Client: How does a binder grip a site where greasy side chains lie among lysines, serines and exposed backbone? My target is a DUF2383 domain-containing protein from Clostridium.

Target sequence: MGYNSIDLVDKAIDTSNKILNFYENIKNNNNISSFNVFVNILKKHEKEKINYYKGLKESMDYESTKEINFFLYDKISSLITQFNNKISSHSCGINTKELIECAIEINKDVRALFIDVRGRITKDEDDWETSEYKVLSIIINIQEEYIKKLEQLYNKSYIGKQAPI

Starting minibinder: GEELEEYYEELGEELKAFVEELADRYDLDDEREYRKIVRKVREFLRERLTPSEFRDFVYYNYGPDAAEEVKSEDDFTPEEINLVIEQALA

Predicted structure:
Amino acid sequence: MGYNSIDLVDKAIDTSNKILNFYENIKNNNNISSFNVFVNILKKHEKEKINYYKGLKESMDYESTKEINFFLYDKISSLITQFNNKISSHSCGINTKELIECAIEINKDVRALFIDVRGRITKDEDDWETSEYKVLSIIINIQEEYIKKLEQLYNKSYIGKQAPI
Amino acid sequence: GEELEEYYEELGEELKAFVEELADRYDLDDEREYRKIVRKVREFLRERLTPSEFRDFVYYNYGPDAAEEVKSEDDFTPEEINLVIEQALA
């Protein structure tokens, strides 16, 4: 049995699990009350994303999904593994502002990773109809929408207050 | 009944908007300002819900796992208000 687009969804789940575990291990060393609130918000999003991806896999027809070239998949899997291993090296700061900045950075990096993966798998416009392109586009869009949500919150809480009089 | 559920739904939407406005207005990293948020959310809820209704409100809007965190019937504890803030901002 070869690799297919369902395996790409599994890789997205792996990345989300790594991010969830990273958030689970963040310590509130300065005892900032809102910090724990926002850690929980970030964790909830990753859990919801994992649940969505699991549902997506169940809706996919395994028998109709074409195999991904083995050498290409092996390269992509290595790239994602390298990315995932670096997640735990982030320092999400000492306060809620820096925590949100860290979350934005991580989510942008995940988006960039899966854009790179999509570009490697889909070389021309005919590939845009493939299951792989569609799945990767869903993964990318989820990242884009959450980045927008986090940036809106960050801007309202920390940037908009400094607007010129 | 359905009337109560409609009330909880409308209240949940109002609470979300209120919490978002407070998060915009106050510095989340300043403990004195965050305590003002907590106090204002607590007052909002106390004016609109009895303590006995609070667990049902949380269950209806945020689900059973969140509702299990609501343990006090006589007071809206800071932990319970933080839970509400989490759900509103999530």

Consultant: It has to cover the hydrophobic surface while supplying partners for the polar groups. At the start, binder L28 and L89 rest against target F38, binder D29 hydrogen-bonds to the target backbone at T96 and K97, and binder helix 2 meets target S33 and S34. Nothing here is measured: the structures and all effects on binding are computed.

Client: Taking that design as the baseline, what is the net effect of A90Q?

Consultant: A net loss in predicted binding. Alanine, the binder's last residue, sits against target K44 and makes a backbone hydrogen bond to target K149. With glutamine, the mutant cannot be placed reliably on the target. The longer side chain may fit poorly between those lysines.

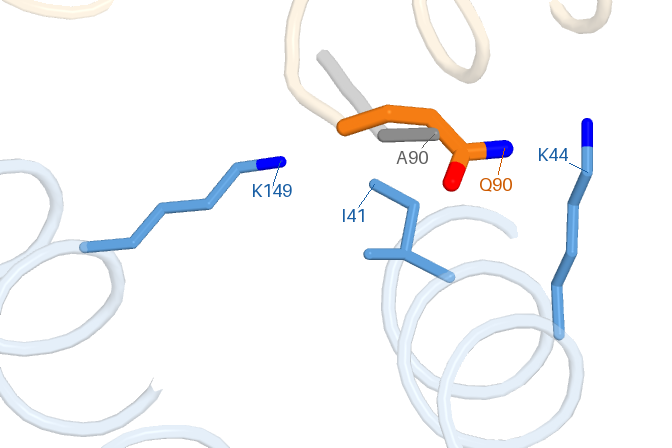
A90Q near target I41, K44 and K149, with the old side chain gray, the new one orange and target residues blue. In every panel, a dashed line is a polar contact in that particular model; a bond that most other predictions lack is treated as absent in the text.

Client: True or false: the Y34S mutant and the baseline bind about equally?

Consultant: False; it is predicted to bind far worse. The tyrosine in binder helix 2 lies across target S33 and S34, and with serine no dependable binding arrangement emerges. Serine keeps a hydroxyl but presumably lacks the ring's reach and broad surface.

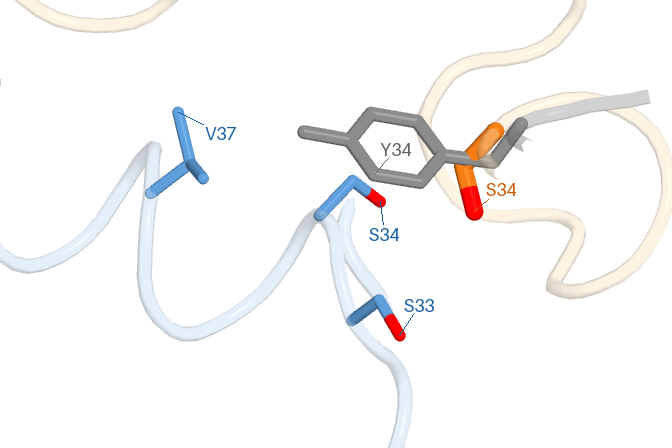
Y34S laid onto the earlier design's pose, with target S33, S34 and V37.

Client: Does R39E improve binding, or is it a liability?

Consultant: It improves modelled binding and joins the baseline. Neither residue at this helix 2 position keeps a contact with the target, and binder A23 loses its backbone hydrogen bond to target S157, so the contacts don't explain the gain. A more negative binder may suit this lysine-rich site.

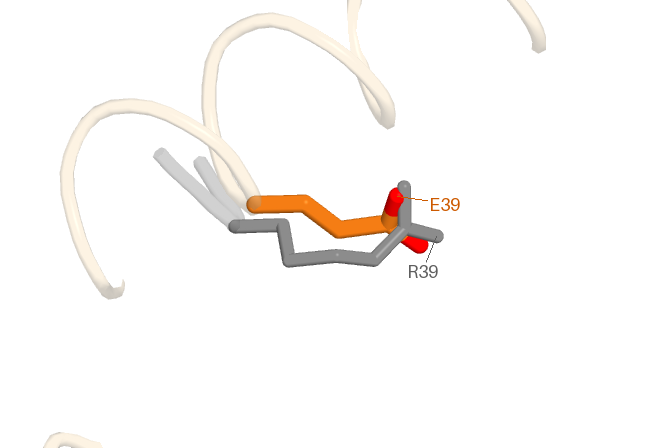
R39E, with no target residue close enough to draw.

Client: Is D75E deleterious to binding?

Consultant: No, it is predicted to be neutral, and the baseline keeps D75. This binder loop position has no lasting contact with the target in either form, and the swap preserves the charge.

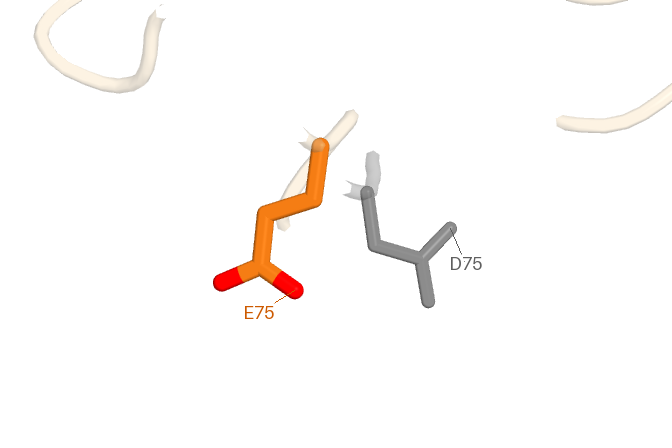
D75E, with no target residue within drawing range.

Client: If we make N82E, do we lose affinity?

Consultant: No, we are predicted to gain it, and this mutant becomes the baseline. Like asparagine, glutamate in binder helix 5 leans on target V37. Elsewhere, binder L28 picks up contact with target T96, and binder L89 with target I41. Closer seating or the added negative charge could be responsible.

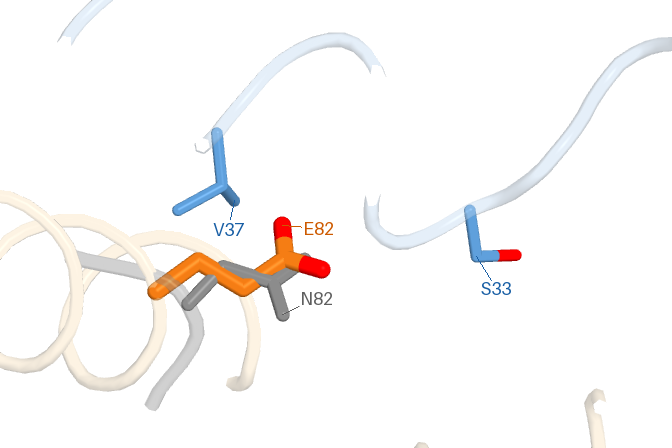
N82E beside target S33 and V37.

Client: Is the effect of Y8L on affinity positive, negative or null?

Consultant: Strongly negative, as computed. Neither side chain at this helix 1 position engages the target steadily, yet binder E20 loses its salt bridge to target K156, and binder A90 its backbone hydrogen bond to target H45. The tyrosine may support the fold that holds those residues in place.

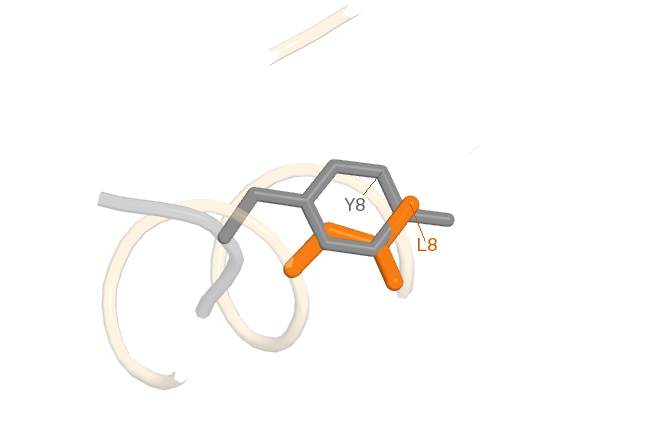
Y8L, with no target residue near enough to show.

Client: What is the net effect of putting E20D into the baseline?

Consultant: A large net loss in predicted binding. Glutamate in binder helix 1 forms that salt bridge with target K156, whereas aspartate, one methylene shorter, only grazes the lysine. Binder L28 also comes away from target T96 and Y158, so the cost may extend beyond the ion pair.

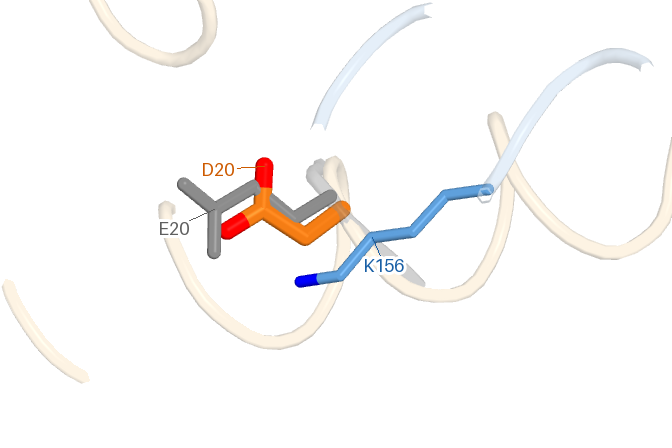
E20D beside target K156.

Client: Suppose I claim that D29E and the baseline bind about equally. True or false?

Consultant: False; the mutant is expected to bind worse. This binder loop aspartate nestles against target N95 and T96, hydrogen-bonding to the backbone of T96 and K97 and to the side chains of T96 and Y158. Glutamate keeps most of that and adds packing against Y158, but drops the bond to the T96 side chain. Binder L28 also loses target T96 and Y158, suggesting that the extra length displaces the loop.

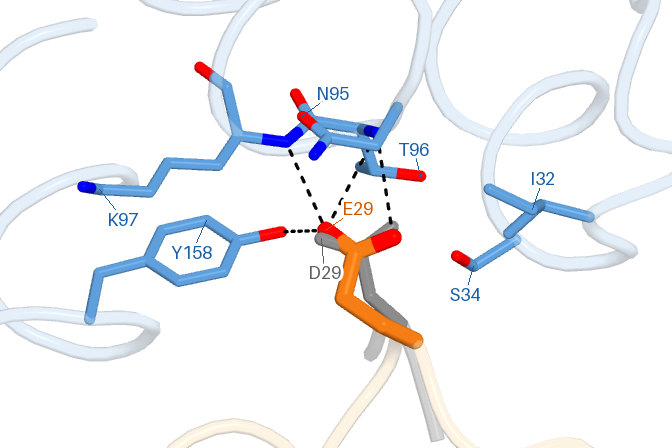
D29E among target N95, T96, K97 and Y158.

Client: Is D29N an improvement or a liability?

Consultant: A severe liability for predicted binding. Aspartate's network around target T96 and K97 gives way to a complex too uncertain to interpret. Asparagine is about the same size, but removes the charge and replaces an accepting oxygen with a donating amide group. That probably suits the target's backbone NH groups poorly, since they need acceptors.

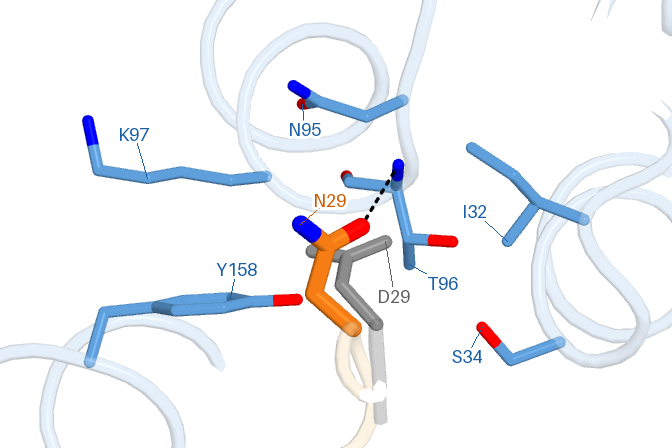
D29N with target N95, T96, K97 and Y158.

Client: Does E82F harm binding?

Consultant: Yes, the predicted harm is large. The binder's glutamate rests on target V37, while the phenylalanine mutant finds no convincing placement. A neighbouring valine does not guarantee room for an aromatic ring, and either the bulk or the lost charge could matter.

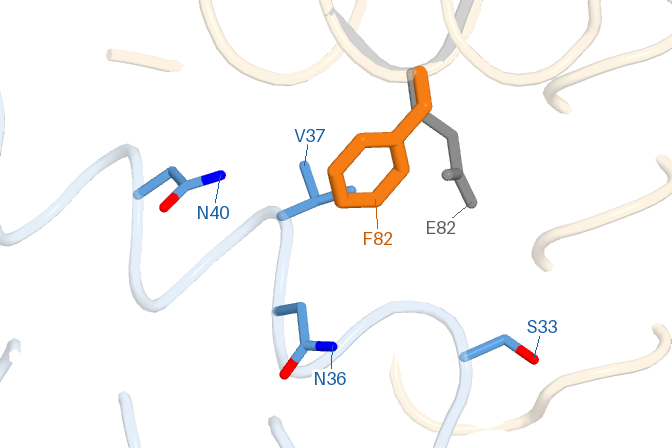
E82F laid onto the earlier design's pose, with target S33, N36, V37 and N40.

Client: Do we lose affinity with E86A?

Consultant: Yes, computed affinity falls sharply. Glutamate in binder helix 5 hydrogen-bonds to target N40 and lies along N40 and I41, whereas alanine touches only target V37. Binder Q87 gains a hydrogen bond to target K44, but binder L28 loses target T96 and Y158. A methyl group apparently cannot replace glutamate's reach and polar tip.

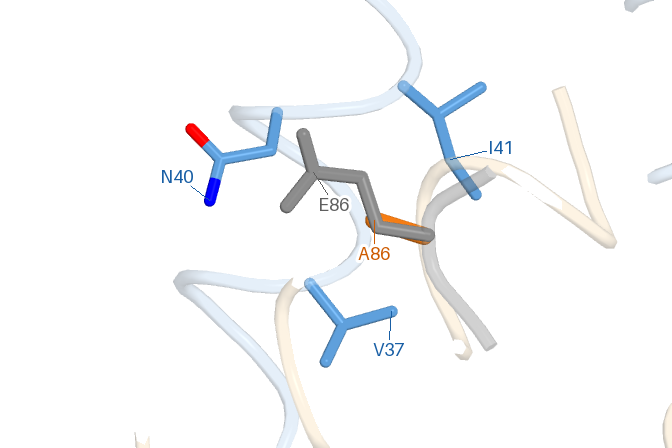
E86A facing target V37, N40 and I41.

Client: Is R25E positive, negative or null for affinity?

Consultant: Negative, in the prediction. Arginine in binder helix 1 just brushes target K161, and glutamate holds no contact at all. Binder L28 also slips off target Y158, though the contacts don't show why. Added negative charge evidently does not help everywhere, even near a lysine.

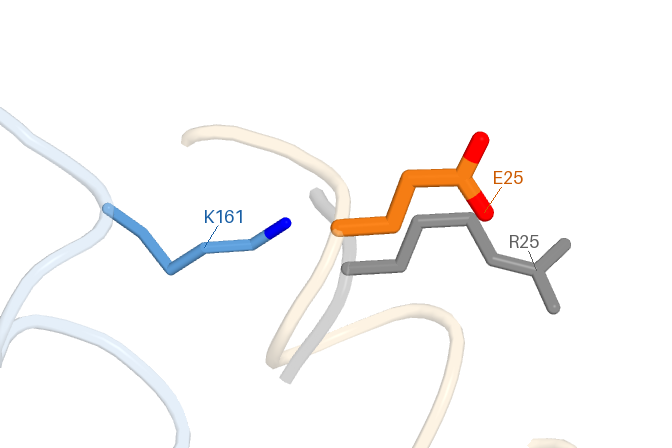
R25E near target K161.

Client: What is the net effect of altering the baseline with Y34N?

Consultant: A large loss in modelled binding. The binder's tyrosine covers target S33 and S34, and with asparagine the binding geometry is unresolved. Serine behaves the same way, which suggests that a small polar group cannot stand in for the ring, even against polar partners.

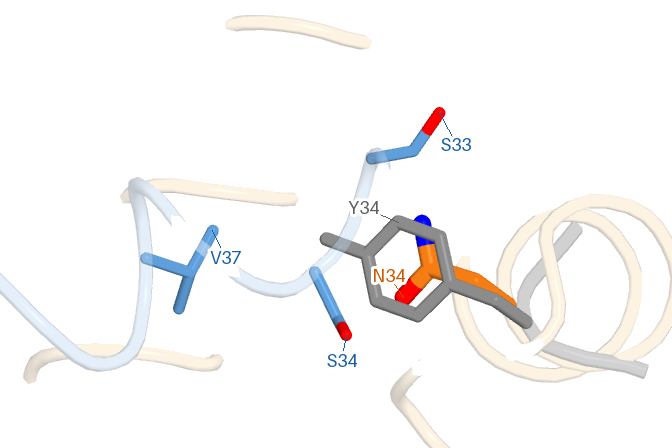
Y34N laid onto the earlier design's pose, with target S33, S34 and V37.

Client: True or false: E86I binds about as well as the baseline?

Consultant: False; its predicted binding is far worse. Isoleucine keeps glutamate's packing against target N40 and I41 and adds V37, but cannot hydrogen-bond to N40. Binder L28 again parts from target T96 and Y158. Together with alanine, this implies that the polar, charged end matters more than extra hydrophobic contact.

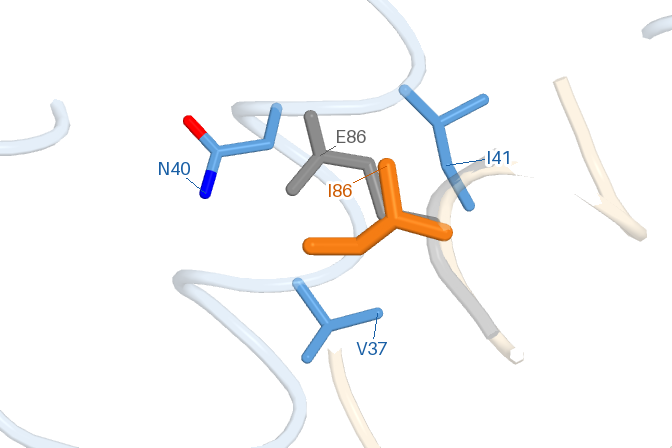
E86I facing target V37, N40 and I41.

Client: Does A23L help binding, or is it a liability?

Consultant: It greatly improves predicted binding and enters the baseline. The backbone hydrogen bond from this helix 1 position moves from target S157 to target K161, and binder L28 gains packing against target S34. Meanwhile, binder E20 loses its salt bridge to target K156, binder D24 leaves that lysine, and binder L28 leaves target T96. Leucine may reseat the helix favorably, but the contacts alone don't explain so large a gain.

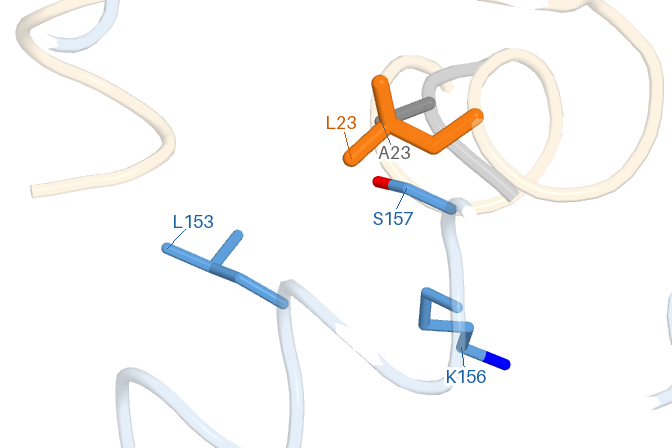
A23L beside target L153, K156 and S157.

Client: Is E82K deleterious?

Consultant: Yes, it is deleterious to computed binding. Lysine touches target V37 as glutamate does, while binder E86 trades contact with target I41 for V37. With packing at position 82 retained, the reversed charge is a plausible cause, consistent with glutamate also outdoing neutral asparagine and phenylalanine.

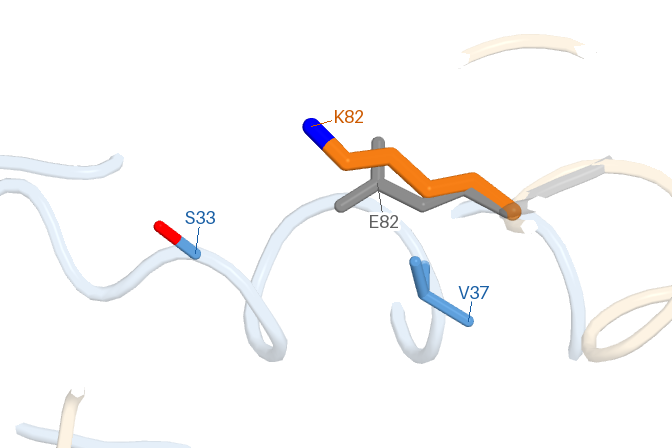
E82K beside target S33 and V37.

Client: If we make L28Y, does affinity fall?

Consultant: Yes, it is predicted to fall. Leucine in the binder loop fits against target S34, F38 and Y158. Tyrosine keeps the backbone hydrogen bond to S34, but its ring lies against target T96 and I100 instead. Binder Q87 also switches from packing against target K44 to hydrogen-bonding with it. The larger ring seems unable to occupy leucine's niche.

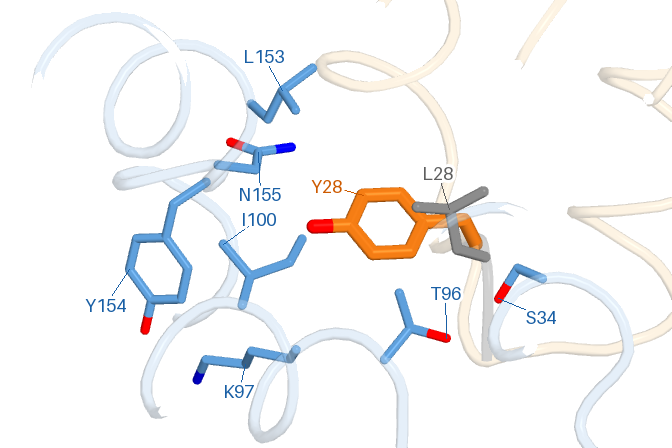
L28Y with surrounding target residues, including S34, T96 and I100.

Client: Which design comes out best overall?

Consultant: The one carrying R39E, N82E and A23L. It is predicted to bind far better than the starting design, and its interface is modelled with confidence.

Final sequence: GEELEEYYEELGEELKAFVEELLDRYDLDDEREYRKIVEKVREFLRERLTPSEFRDFVYYNYGPDAAEEVKSEDDFTPEEIELVIEQALA

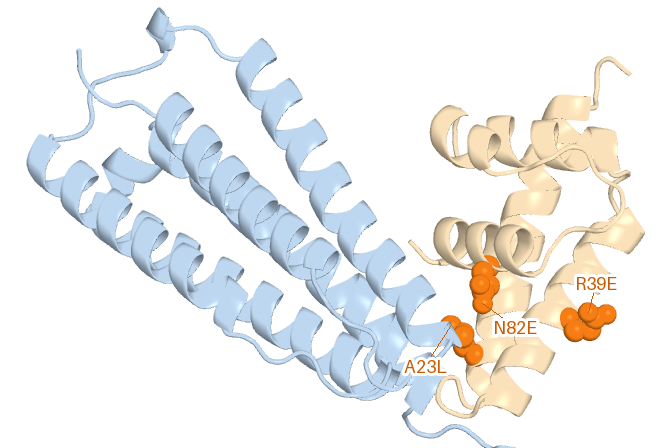
The whole final complex, with the target pale blue, the binder pale orange and side chains that differ from the start as orange spheres.

Client: So what does this target want from a binder?

Consultant: The predictions favor a closely fitted binder loop, with leucine at 28 against target F38 and Y158, and a short, charged aspartate at 29 facing the target backbone at T96 and K97. In helix 2 they favor tyrosine's broad ring at 34 over target S33 and S34. Along helix 5 they favor glutamates at 82 and 86, beside target V37, N40 and I41. Binder L89 covers target I41 and L153, though no swap probes it, and a small alanine suits position 90.

They also favor leucine at binder position 23 and, away from the interface, tyrosine at 8 and glutamate at 39. Glutamate beats aspartate at 20, although the best design touches target K156 without the salt bridge.

The predictions argue against enlarging binder positions 28, 29 or 90, neutralizing 29, shrinking 34, making 25 acidic, or replacing the helix 5 glutamates with hydrophobic residues or, at 82, lysine. Several mutants with weaker predicted binding also separate binder L28 from target Y158, so that contact is worth checking wherever a swap is made.